Editing a minibinder against a Kitasatospora recombinase family protein

The starting design was a helical minibinder of 74 residues, set against a mostly helical face of a recombinase family protein from Kitasatospora. All structures and outcomes here came from computational prediction, not measurement, and may not reflect real binding.

Target sequence: MTLSPARARAAIYLRCYPYDRWEMLSQLHALQDHAAALGLACPRVLIDSVGSSCLERAGLRSLLAMAAAGDVDTVLVPGPWAFSLDEPTARSVAGFLHSTGAQVVELPRGLCAA

Starting binder: GERAVRLIREFAKDGSGDPKKRNRVWRSLREEAREGASVEDLEELVALYPEYRGDAALADILVNYFLLVLEANQ

Predicted complex (target, then binder):
Amino acid sequence: MTLSPARARAAIYLRCYPYDRWEMLSQLHALQDHAAALGLACPRVLIDSVGSSCLERAGLRSLLAMAAAGDVDTVLVPGPWAFSLDEPTARSVAGFLHSTGAQVVELPRGLCAA
Amino acid sequence: GERAVRLIREFAKDGSGDPKKRNRVWRSLREEAREGASVEDLEELVALYPEYRGDAALADILVNYFLLVLEANQ
Repeated sequence: MTLSPARARAAIYLRCYPYDRWEMLSQLHALQDHAAALGLACPRVLIDSVGSSCLERAGLRSLLAMAAAGDVDTVLVPGPWAFSLDEPTARSVAGFLHSTGAQVVELPRGLCAA
Repeated sequence: GERAVRLIREFAKDGSGDPKKRNRVWRSLREEAREGASVEDLEELVALYPEYRGDAALADILVNYFLLVLEANQ
């Protein structure tokens, strides 16, 4: 008998760049719909704004900390660019999440608002 | 970069229960990130992390260091 991941928690991570509220909301809704389709209840929504100083990426900090603590099993993002526009850096962030036991789920290309 | 990887490896080997050592390592990492941390440092740390899974102090340092490097590469 293996407990299902009864504490499996999903998180949505978005990075808002540039200041475009409608695009952000479109991506959020697509991610929430996708999480629901996967049976993931009430994902924690973490959003970072561009231009923050030494506290920017508070959402990403929370995400990484939760994953490291075992509090998040699934991370939903619109694509790897949410972590970084530098592809090797984005891969390293995803690799860290994977090494904590979390999986990263990206929107299917047809669901991302473009 | 190479110094940052060495500091984290030594911290992981020596155990991470000493708050003063943790703070010292963090300050050194902040200096390294400000001066030009590289993506290679992150890749090496990701490769090493599974051996130290469950070490909360190491995870905290890694999380904060990843964030500083991300900021430097934005």

The binder's third helix, including L42, V46 and Y49, lay along the target from P88 to T100. Its fourth helix brought V63, F66 and L67 against a patch formed by the target's L60, R61, L64, S92, V93 and F96. The two binder helices met over F96.

1. The first design combined L42->Q and P50->D, at residues that rested on the target's S92 and S99. The predicted outcome was a large loss of engagement, and no reliable bound arrangement emerged. Polar groups may have suited these packing sites poorly, though either edit could have been responsible.

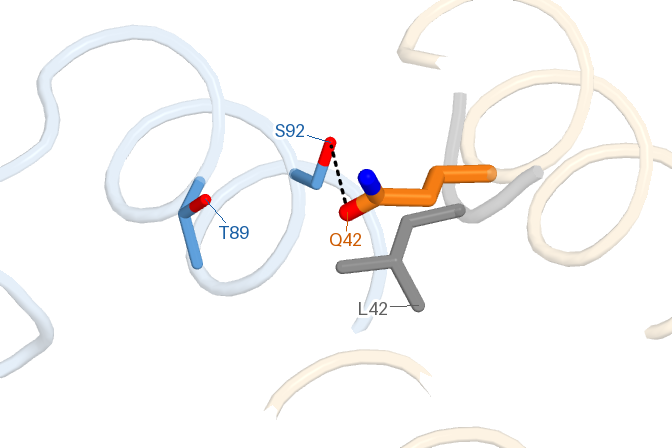
L42->Q near the target's T89 and S92, with the old side chain gray, the new one orange and target residues blue, as in all close-ups. Dashes in these pictures mark polar contacts in a single prediction; a bond that most other predictions lack is treated as absent in the text.

2. Next came Y49->D, L67->I, E71->Q and Q74->N. Y49 lay on the target's F96, S99 and T100, L67 met its L60 and R61, and the other two only grazed it. With these edits, the binder was predicted to grip worse than the starting design, and its placement became uncertain. Trading an aromatic ring for a short, charged group beside F96 was a plausible cause.

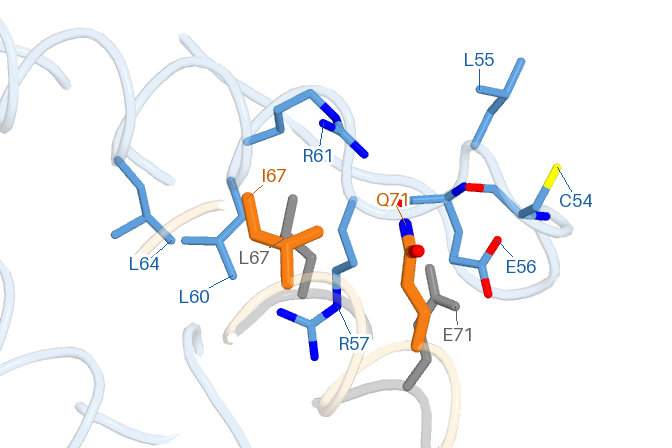
L67->I and E71->Q, overlaid on the earlier pose, near the target's C54, R57, L60 and R61.

3. This design carried R34->Y, Y49->F, V63->W and L67->Y. R34 had no steady partner, Y49 covered the target's F96, S99 and T100, V63 touched L64 and F96, and L67 met L60 and R61. The set appeared beneficial to modelled binding and became the current lead. F49 additionally reached the target's A68, W63 spread to R61, A65 and A68, and Y34 stayed clear. The binder's Y67 and E71 both hydrogen-bonded to the backbone of target R57. Tyrosine can pack while offering a hydroxyl, which may have helped, but no edit was isolated.

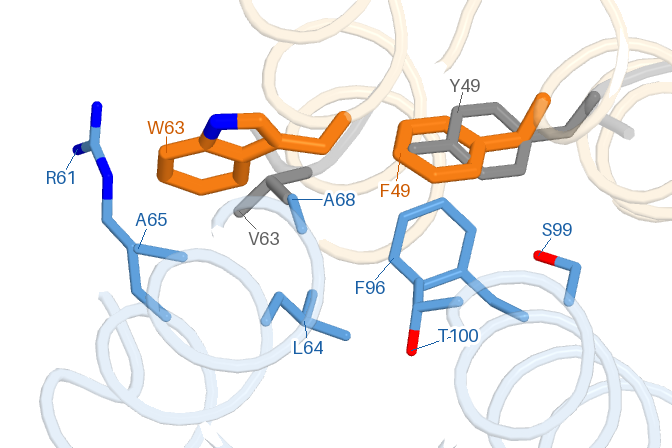
V63->W and Y49->F among the target's L64, A65, A68, F96 and T100.

4. E43->D shortened a side chain that brushed the target's S92, while F66->D replaced a ring nestled among its L64, S92, V93 and F96. Compared with the current lead, the pair produced far looser predicted binding, with no dependable placement. Burying a charge in that greasy patch was the likelier problem.

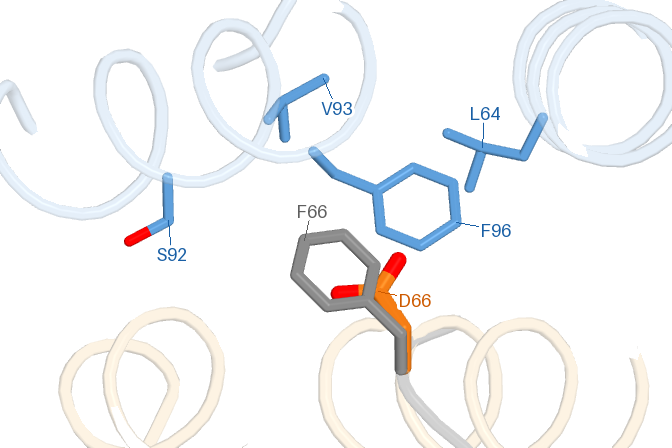
F66->D, superimposed on the earlier pose, facing the target's L64, S92, V93 and F96.

5. V46->T stood alone, at a residue lying against the target's G95 and F96. Judged against the current lead, it conferred improved computed binding and was carried forward. Threonine kept the same partners, while the binder's E71 lost its backbone hydrogen bond. The similar branched shape presumably preserved the fit, but the contacts did not explain the gain.

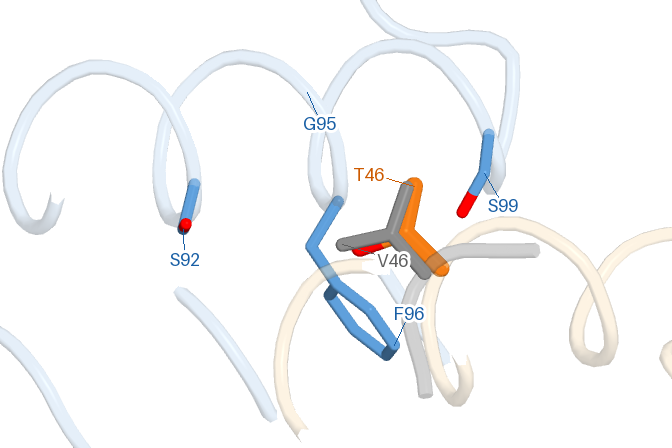
V46->T beside the target's G95 and F96.

6. V39->L, E43->M, A59->F and E71->D came together. V39 sat on the target's P88, E43 skimmed S92, A59 had no regular partner, and E71 now formed a salt bridge with R57. The expected outcome for engagement was a large loss, without a convincing complex. The bulkier residues might have crowded the interface, or the shorter acid might have missed R57.

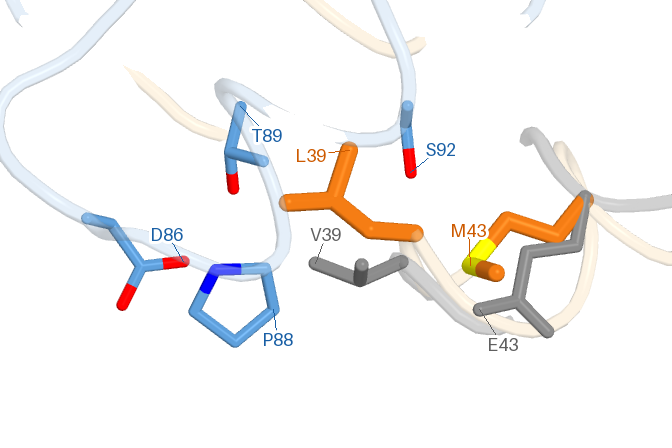
V39->L and E43->M, laid over the earlier pose, near the target's P88, T89 and S92.

7. V39->M was paired with L45->A, at residues that leaned on the target's P88 and lightly touched its F96, respectively. With these edits, the modelled binder gripped far worse and found no trustworthy position. Position 39 may have had little room, or trimming L45 may have weakened the binder's own packing.

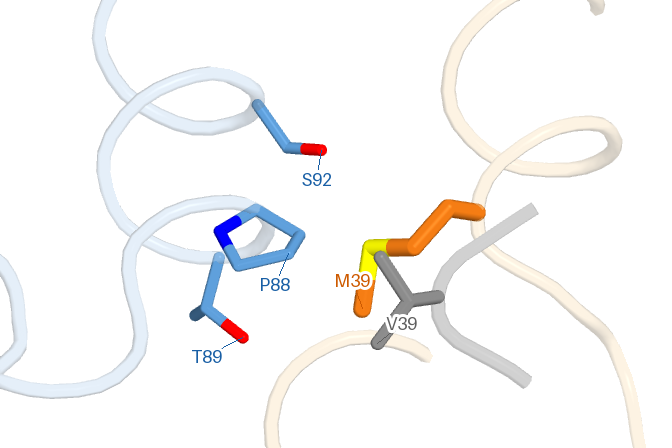
V39->M near the target's P88, T89 and S92.

8. F66->L altered the contact with the target's L64, S92, V93 and F96, and E71->P replaced the salt-bridge partner of its R57. The pair appeared severely detrimental to predicted binding, leaving the arrangement unresolved. Leucine may have underfilled the patch, and proline, lacking a backbone NH, could have disrupted the fourth helix.

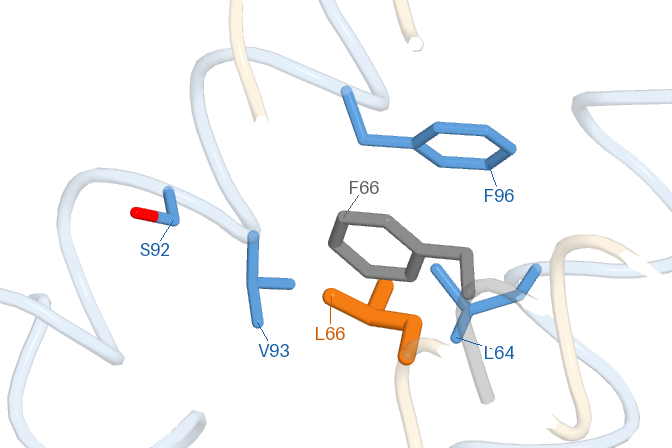
F66->L opposite the target's L64, V93 and F96.

9. P50->S, at the contact with target S99, accompanied F66->D, at the patch around target F96. Compared with the current lead, they produced much looser computed binding and no credible complex. Aspartate 66 had now fared badly with different companions, strengthening the inference that this site disfavored charge.

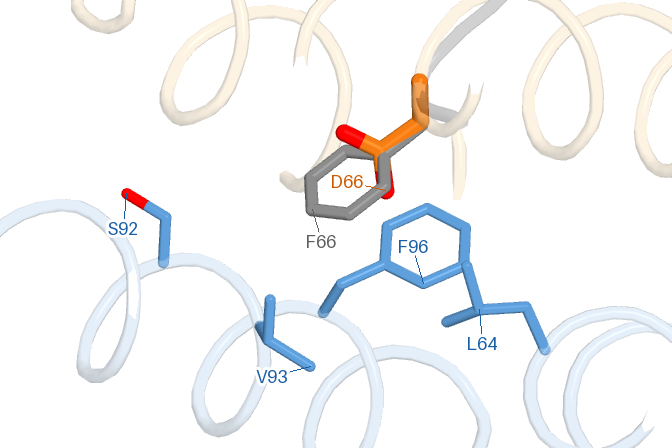
F66->D, mapped onto the earlier pose, near the target's L64, V93 and F96.

10. P50->A came with Y67->D. P50 touched the target's S99, while Y67 lay against E56, R61 and L64 and bonded to the R57 backbone. Judged against the current lead, the edits conferred greatly diminished predicted binding, and the docking became uncertain. Despite the nearby arginines, aspartate probably could not replace tyrosine's reach and surface, although the alanine may also have contributed.

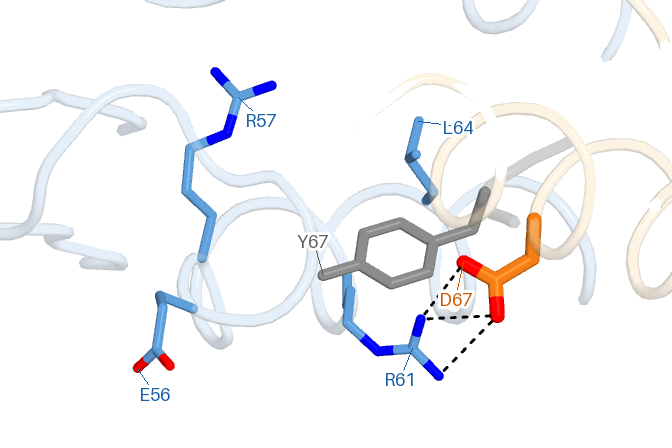
Y67->D among the target's E56, R57, R61 and L64.

11. E43->D returned, this time with W63->A. E43 only skimmed the target's S92, whereas W63 spanned R61, L64, A65, A68 and F96. The predicted outcome was an improvement, making this the current lead. D43 hydrogen-bonded to the target's S92, and A63 still touched L64 and F96. The binder's A59 reached target A68, while its P50 and R53 let go of S99 and T100. The new bond or a closer fit may have helped, and tryptophan's broad coverage was evidently dispensable. The result also pointed to F66->D as the trouble in design 4.

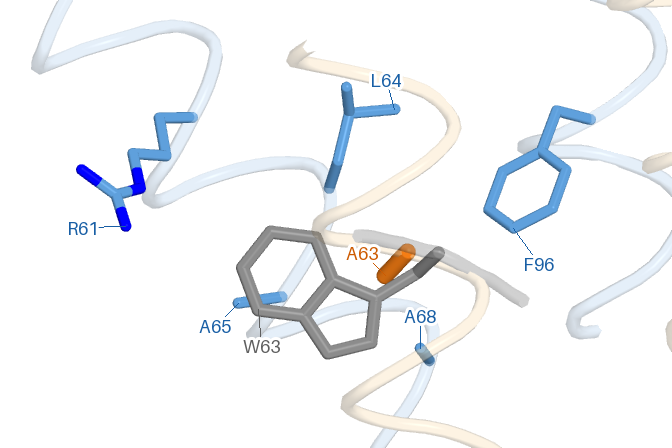
W63->A facing the target's R61, L64, A65, A68 and F96.

12. This design combined D43->N, F49->G, A63->E and E71->K. D43 bonded to the target's S92, F49 covered A68, F96, S99 and T100, A63 met L64 and F96, and E71 grazed L55 and E56. With these edits, the binder was expected to grip far worse, and it could not be reliably placed. Removing the ring at 49 and putting a charge against nonpolar surface at 63 were both plausible causes.

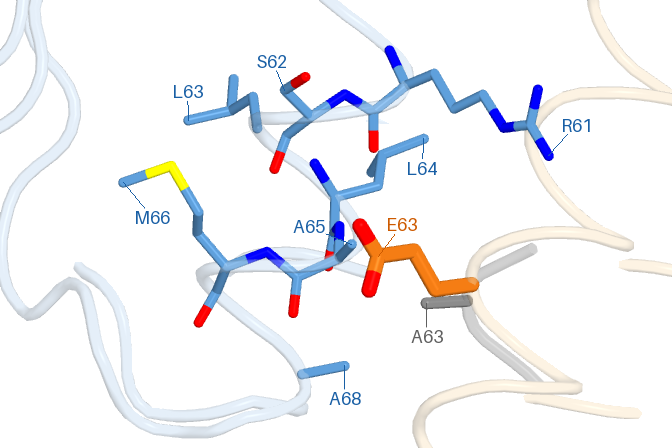
A63->E, overlaid on the earlier pose, near the target's R61, L64, A65 and A68.

13. D60->K changed a residue at the fringe of target A65, and F66->L changed the ring on target L64, V93 and F96. Together they appeared strongly detrimental to modelled binding. L66 kept L64 and F96 but lost V93, K60 merely brushed the target's A68, and the binder's N64 lost its hydrogen bond to target R61. This suggested that leucine was too small to span the patch.

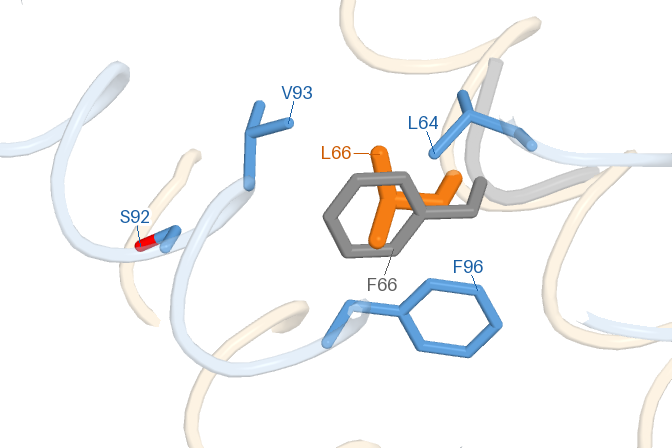
F66->L with the target's L64, S92, V93 and F96.

14. N64->W replaced a hydrogen-bond partner of the target's R61, and E71->Y replaced a residue just touching its L55 and E56. Compared with the current lead, they produced far looser predicted binding. W64 did settle against R61, and Y71 against L55. Large rings may have fitted this polar rim awkwardly, but the contacts hardly explained so large a drop.

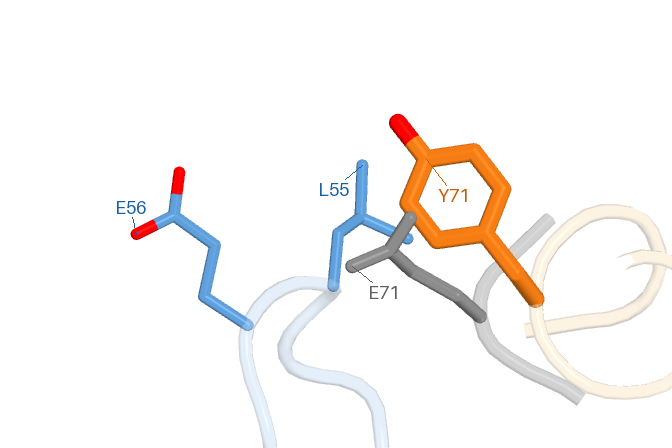
E71->Y beside the target's L55 and E56.

15. F11->L in the first helix joined P50->R in the third, where neither old residue now touched the target consistently. Judged against the current lead, the pair conferred improved computed binding and took its place. R50 lay against the target's S99, and L11 stayed off the interface. The binder's Q74 gained a hydrogen bond to the target's L55 backbone, while its A59 left A68 and its N64 lost the bond to R61. Arginine's reach, or relief of proline strain in the helix, may have helped, though L11 could have acted indirectly.

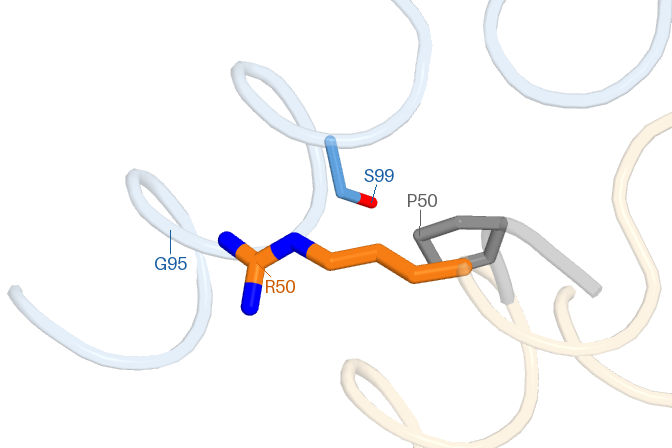
P50->R near the target's G95 and S99.

16. L42->Q, at the contact with target S92, was combined with F66->L, at the contact with target L64, V93 and F96. The predicted outcome was a large loss, with no well-defined complex. Each edit had already appeared in a poorly performing design, and together they probably stripped too much nonpolar surface from the two helices.

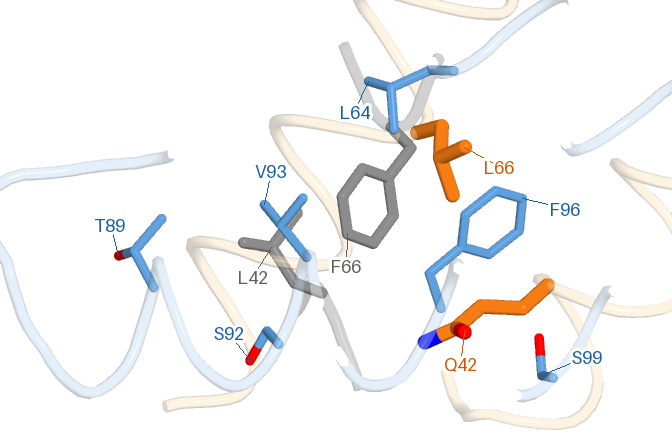
F66->L and L42->Q opposite the target's L64, S92, V93 and F96.

17. K13->R and D60->A changed residues with no lasting target contact. With these edits, the binder was predicted to grip about the same, and the current lead stayed. Neither replacement engaged the target steadily. This tolerance at 60 was consistent with F66->L causing the loss in design 13, although lysine there was never tested alone.

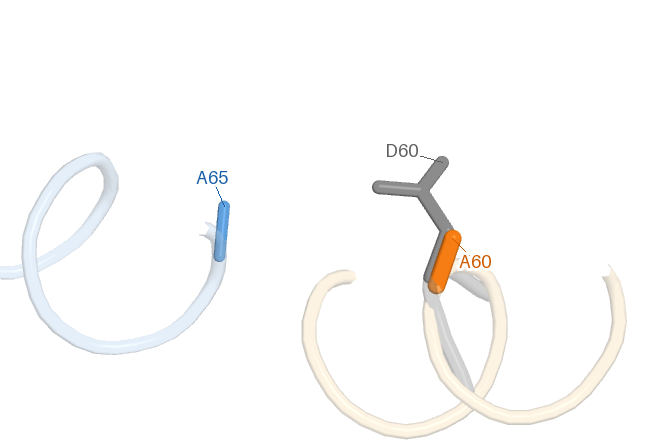
D60->A near the target's A65.

18. D43->E, A63->V, N64->D and Y67->L came together. D43 bonded to the target's S92, A63 touched F96, N64 brushed R61, and Y67 lay on R57, R61 and L64 while bonding to the R57 backbone. The set appeared highly detrimental to predicted binding. The binder shifted: E43 lost the target's S92, V63 moved to L64, and L67 met L60, R61 and L64 without the backbone bond. D64 gained a salt bridge with target R61, which apparently could not offset the lost hydrogen bonds, including that of the binder's Q74.

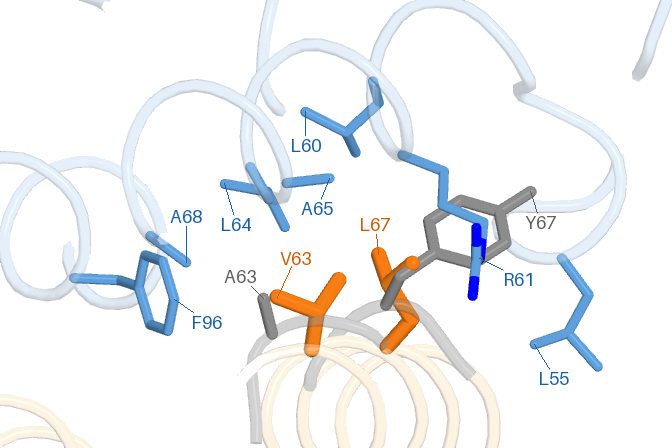
Y67->L and A63->V among the target's L60, R61, L64 and F96.

19. V39->T, T46->K, R50->M and F66->Y were made at once. V39 grazed the target's T89, T46 rested on F96, R50 on S99, and F66 on L64, V93 and F96. Compared with the current lead, they produced far looser expected binding, with no secure placement. A lysine or an added hydroxyl against the nonpolar patch could each have been costly.

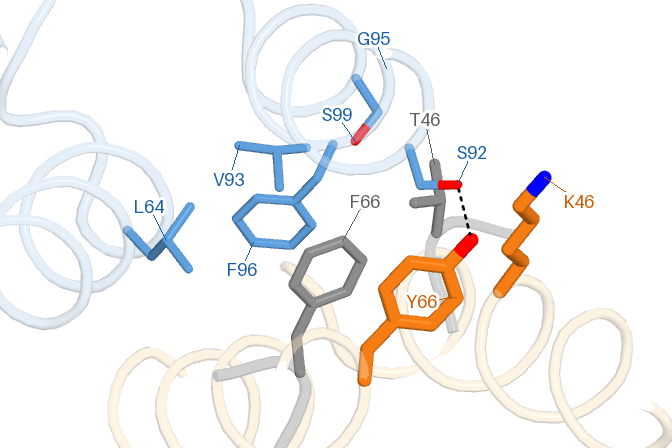
F66->Y and T46->K around the target's L64, V93, G95 and F96.

The best design overall was design 15, with a confidently modelled interface and far better predicted binding than the start. It differed from the start by F11->L, R34->Y, E43->D, V46->T, Y49->F, P50->R, V63->A and L67->Y.

Final binder: GERAVRLIRELAKDGSGDPKKRNRVWRSLREEAYEGASVEDLDELTALFREYRGDAALADILANYFYLVLEANQ

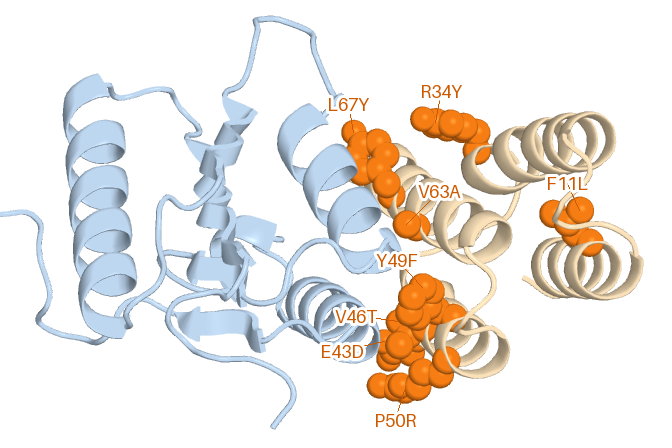
The whole final complex, with the target pale blue, the binder pale orange and side chains that differ from the start as orange spheres.

The predictions favored covering the target's F96 and the neighboring A68, L64 and V93 with phenylalanines at binder positions 49 and 66, flanked by a compact threonine at 46 and alanine at 63. Leucines at 42 and 70 completed the packing on the target's S92 and V93. Around that center, they favored polar groups of suitable reach: binder D43 bonding to target S92, R50 lying on S99, and Y67 and Q74 bonding to the backbone at R57 and L55.

They disfavored charges facing the nonpolar patch, loss of the rings at binder positions 49, 66 and 67, a polar residue at 42, and extra bulk at 39 or at 64 and 71. Every design that replaced F66 was predicted to bind far worse. Only V46->T was tested alone, however, so the other preferences remained inferences from combined edits.